# Editing a nanobody against a Mycenaceae GST N-terminal domain-containing protein

The target, a GST N-terminal domain-containing protein from Mycenaceae, or possibly one domain of it: MSVSIIFYDIPSTHPSRTWSPNLWKTRYALNFKSVPYKTVWLEYPEIEGRCKEIGAPPSGAKPDGRPHFTLPVIQDLSTGAVISDSSKIAAYLDATYPDRPRLMPPGTTGLHRAFEEAARMQLDPISRYGPPASHKNLNPLSAEYFRRTREATWGKTLEELTPKGEEDAVEWKKLEDGFGKLDEWIRANGEESSYFMGDALTYADIFVAAYVHWIQLVLPEKWDEIKVWHQGRWAKLLKGLGDYETVV

The starting nanobody: EVQLLESGGGEVQPGGSLRLSCAASGFTFSNYAMSWYRQAPGKQREWVSTIRDNGAIYYAESVKGRFTISRDNAKNTLYLQMSSLRAEDTAVYYCAKIEKPPSLLYDYNRIYWGQGTLVTVKP

Numbering runs sequentially along each chain rather than following an antibody scheme. The site has two main parts. Target residues S59 to H68 form strands joined by a short loop, and meet the nanobody's framework, CDR2 and CDR3. A helical patch including target R120, D124, S127 and Y211 meets CDR3 alone.

Every verdict on binding here comes from a prediction of the interface, so structures and outcomes alike are computed rather than measured. Each mutant is made from, and compared with, the best design so far, called the template.

## 1. N109→I

Binder N109 pairs backbone to backbone with target A61, and its side chain hydrogen-bonds to the backbone of A61 and K62. The mutant is a far poorer predicted binder and is set aside. It has no reliable modelled position, but isoleucine branches close to the main chain and may disturb the backbone pairing.

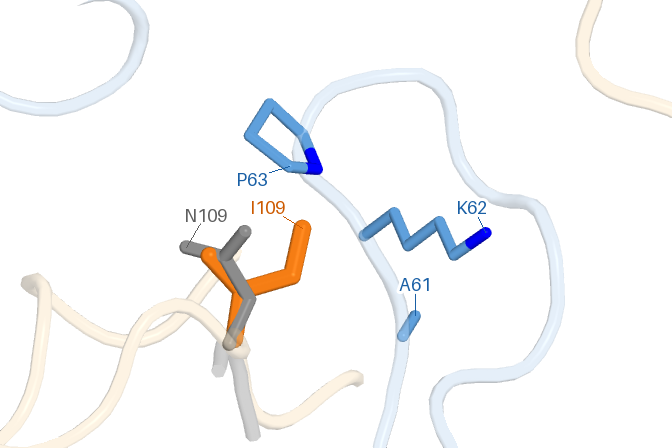
N109→I beside target A61, K62 and P63, with the old side chain gray, the new one orange and target residues blue. Dashes in these pictures mark polar contacts in a single prediction; a bond that most other predictions lack is treated as absent in the text.

## 2. L105→V and D107→E

Binder L105 rests against target R120, S127 and Y211. Binder D107 forms a salt bridge with target R150 and a backbone hydrogen bond to H68. Together the edits give a much poorer predicted binder, and neither is kept. No trustworthy arrangement emerges. Valine may be too short to reach the helical patch, or glutamate too long for its space.

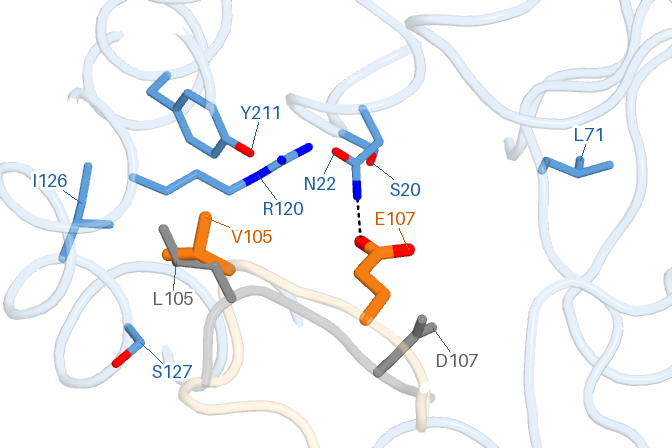
L105→V and D107→E, with target residues including N22, R120, S127 and Y211.

## 3. D107→L

This edit removes the binder charge that pairs with target R150. Predicted binding is about the same, so the template keeps D107. Leucine preserves the backbone bond to target H68 and lies against N22 and T70. Elsewhere, binder L105 reaches target I126, binder Y106 moves its hydrogen bond from target R120 to E117, and binder N109 loses its side-chain bonds. The salt bridge seems dispensable, at least when other contacts compensate.

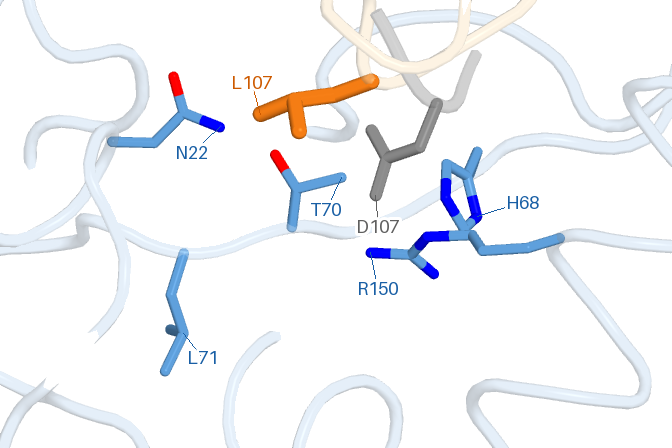
D107→L among target N22, H68, T70, L71 and R150.

## 4. T50→I and Y106→D

Binder T50, in CDR2, touches target D64 and G65 and hydrogen-bonds to the D64 backbone. Binder Y106 leans on target R120 and hydrogen-bonds to it. The result is a far poorer predicted binder, and the template stands. The mutant cannot be placed with confidence. Losing either threonine's hydroxyl or tyrosine's bulk could be responsible.

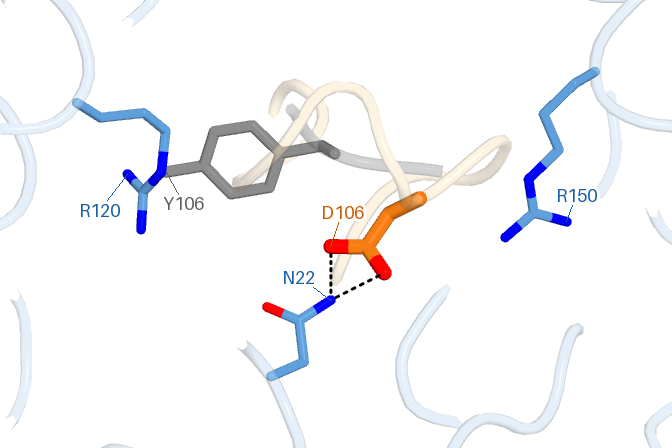
Y106→D near target N22, R120 and R150.

## 5. P102→S and Y106→I

Binder P102 has no consistent contact with the target, while binder Y106 engages target R120. This mutant is a better predicted binder and becomes the template. Binder S102 also finds no steady partner, I106 lies on target R120 without a hydrogen bond, and binder L105 gains contact with target I126. Removing proline may let CDR3 settle more comfortably, though neither edit can be credited alone.

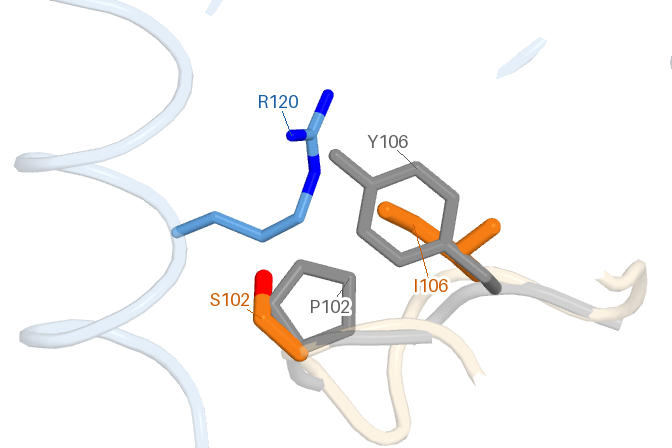
P102→S and Y106→I with target R120.

## 6. S102→P and I111→T

Proline returns to binder position 102, and threonine replaces I111, which covers target G60 and A61. A much poorer predicted binder results, so both edits are dropped. P102 makes no lasting contact, and T111 only grazes target A61. Lost hydrophobic cover on the strand is a plausible cause, and a stiffer loop may add to it.

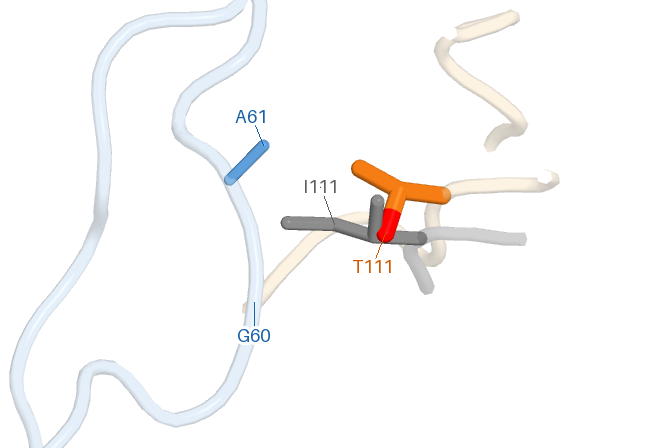
I111→T next to target G60 and A61.

## 7. N109→T

Binder N109 still hydrogen-bonds to the backbone of target A61 and K62. With threonine, the nanobody is a far poorer predicted binder, and N109 stays. There is no dependable structure to inspect. Polar threonine and nonpolar isoleucine both branch at the β-carbon, which suggests that shape is the trouble.

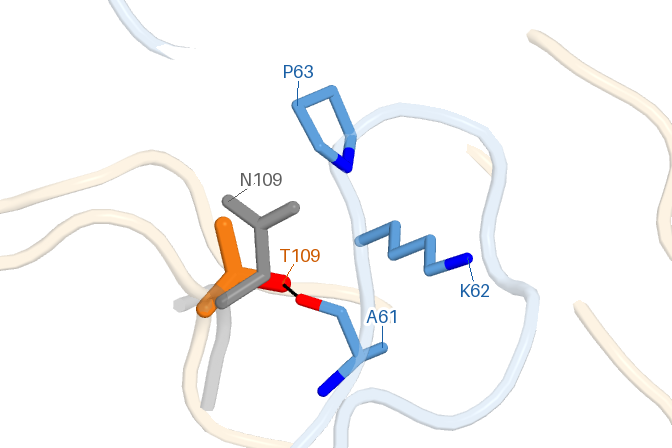
N109→T beside target A61, K62 and P63.

## 8. L104→Q and N109→Y

Binder L104 only brushes target D124 and S127, while binder N109 holds the strand at target A61 and K62. The pair makes a better predicted binder, and both edits enter the template. Q104 hydrogen-bonds to target S127, bonds through its backbone to D124 and rests on W154. Y109 gives up asparagine's side-chain bonds but keeps the backbone pairing and spreads over target A61, K62 and P63. Either set of new contacts could explain the gain.

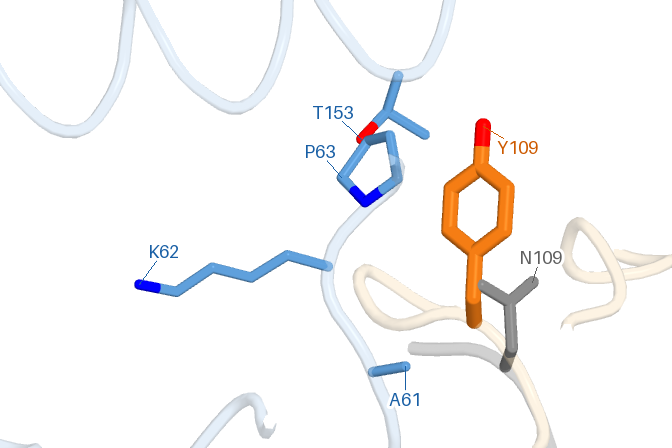
N109→Y with target A61, K62, P63 and T153.

## 9. R52→F and Y108→A

Binder R52, in CDR2, has marginal contact with target P63, whereas binder Y108 lies across target S59, G60 and H68. The mutant is a much poorer predicted binder and is discarded. Its position on the target is uncertain. Stripping away the Y108 ring seems the likelier cause, although R52→F may contribute.

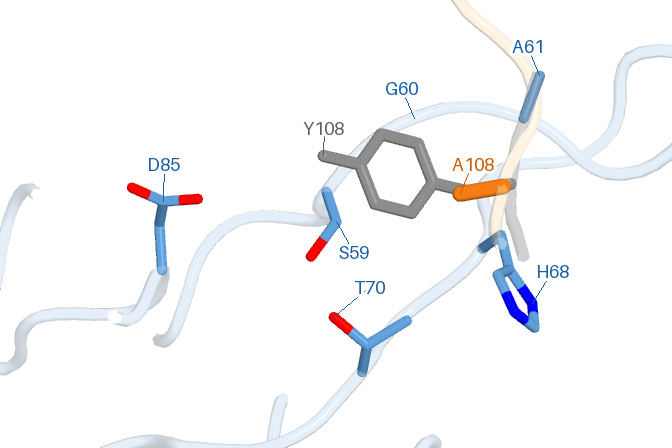
Y108→A, with the mutant laid onto the earlier design's pose, near target S59, G60, H68 and D85.

## 10. D107→S and Y109→N

Binder D107 contacts target H68 and R150, and binder Y109 covers target A61 to P63. These edits yield a poorer predicted binder, leaving the template unchanged. S107 scarcely reaches target H68 and T70. N109 recovers its side-chain bonds but loses target P63. The cost may lie in the missing backbone bond to H68, the missing ring, or both.

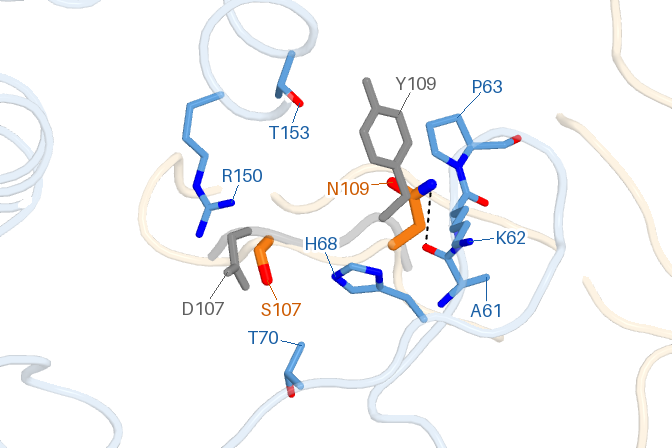
D107→S and Y109→N among target residues including A61, P63, H68 and R150.

## 11. Y108→K

Lysine replaces the binder ring that lies on target S59, G60 and H68. This is a poorer predicted binder, so Y108 remains. K108 touches the same residues and adds a salt bridge to target D85, while binder D107 loses its bridge to target R150. A flat ring probably fits this surface better than a flexible chain, even one with a complementary charge.

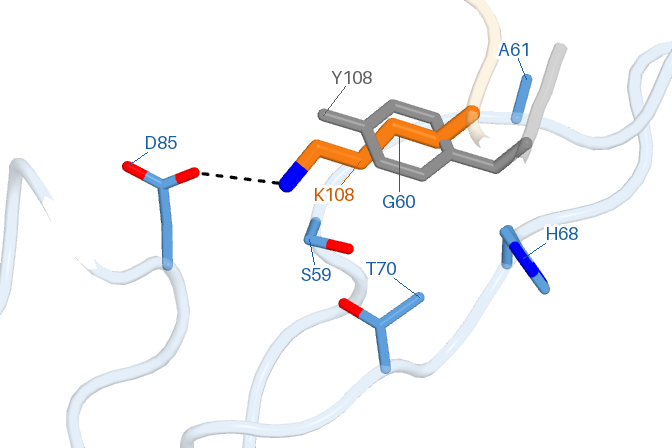
Y108→K with target residues including S59, G60, H68 and D85.

## 12. I106→Y

Binder I106, which rests on target R120, reverts to tyrosine. The mutant is a better predicted binder and takes over as the template. Y106 lies against target E117 and R120 and hydrogen-bonds to both. Binder R110 gains a salt bridge to target E117, binder Y108 a hydrogen bond to target D85, and binder Q104 closer contact with target D124. The bridge from binder D107 to target R150 is lost, as is binder Y109's contact with target K62.

Tyrosine likely helps by combining bulk with a hydroxyl. The gain in mutant 5 may therefore have come from S102, though the surrounding loop has since changed.

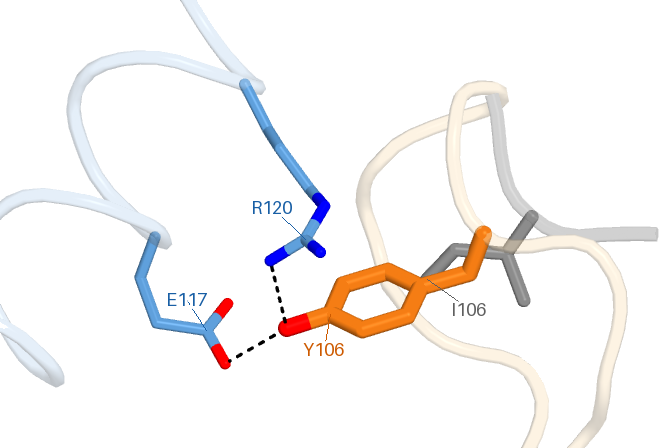
I106→Y beside target E117 and R120.

## 13. S103→Y

Binder S103 touches target R120 and hydrogen-bonds to D124. Tyrosine here makes a far poorer predicted binder and is not kept. It presses on target M121 and D124 without that bond. Several contacts gained in mutant 12 disappear, while those lost there return. The large ring probably displaces the loop from a spot that serine fits closely.

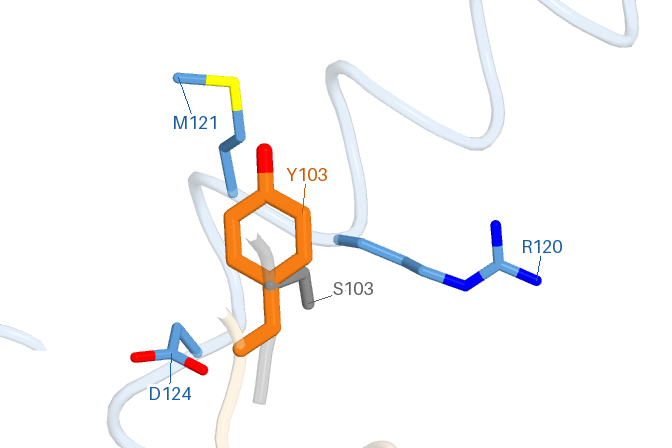
S103→Y against target R120, M121 and D124.

## 14. S102→F and L105→Q

Binder S102 now just skims target M121, while binder L105 nestles among target R120, L123, D124, I126 and Y211. The outcome is a much poorer predicted binder, and the template holds. F102 lies on target R120. Q105 touches and hydrogen-bonds to target Y211, and its backbone bonds to R150. Binder P101 and D107 gain contacts, but binder S103 loses target R120 and D124, and binder I98 loses target G65. The loop appears to shift, perhaps from losing its hydrophobic anchor or from making room for phenylalanine.

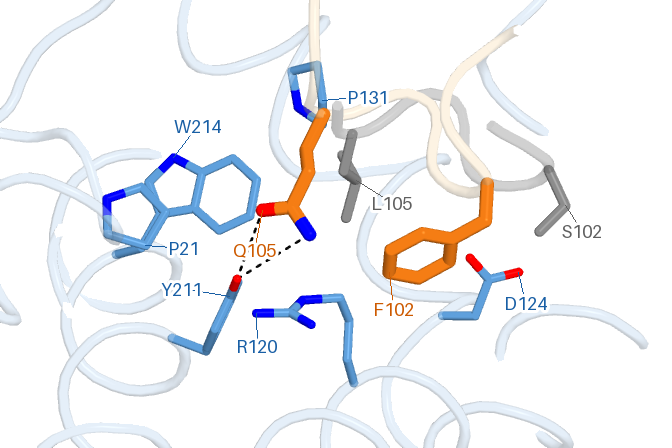
S102→F and L105→Q, with the old binder laid onto the new pose, near target R120, D124, Y211 and W214.

## What this target wants from a binder

The best design overall is mutant 12: EVQLLESGGGEVQPGGSLRLSCAASGFTFSNYAMSWYRQAPGKQREWVSTIRDNGAIYYAESVKGRFTISRDNAKNTLYLQMSSLRAEDTAVYYCAKIEKPSSQLYDYYRIYWGQGTLVTVKP

It carries P102→S, L104→Q and N109→Y. It is a far better predicted binder than the start, with a confidently modelled interface.

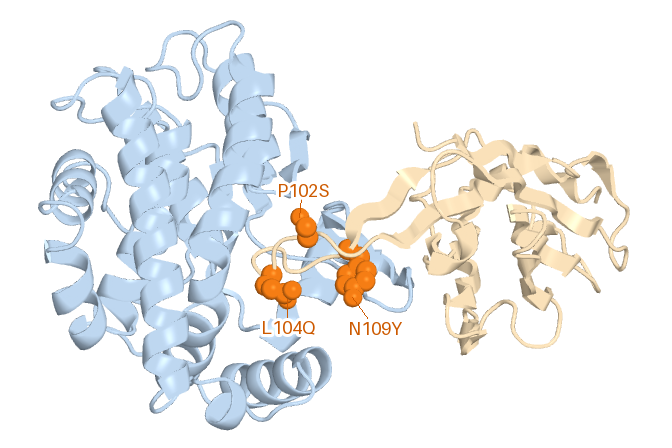
The whole final complex, target pale blue and binder pale orange, with side chains that differ from the start as orange spheres.

The predictions favor a CDR3 that holds both parts of the site. Against the helices, they favor a small hydrogen-bonding residue at binder position 103, leucine at 105 and tyrosine at 106. Binder S102 and Q104 belong to the favored loop, though each arrived alongside another edit.

Along the strands, they favor an aromatic ring at binder position 108, a residue such as tyrosine at 109 that preserves backbone pairing with target A61, and hydrophobic bulk at 111. At binder position 107, the backbone bond to target H68 seems to matter more than charge. Binder Y37, Q44, W47, T50, Y58 and I98 make the same contacts in the starting and final designs, but none is tested alone.

The predictions disfavor β-branching at binder position 109, a bulky ring at 103 and lysine at 108. Paired edits also suggest avoiding shorter or more polar replacements for binder L105 and I111, and small side chains at 106 and 108.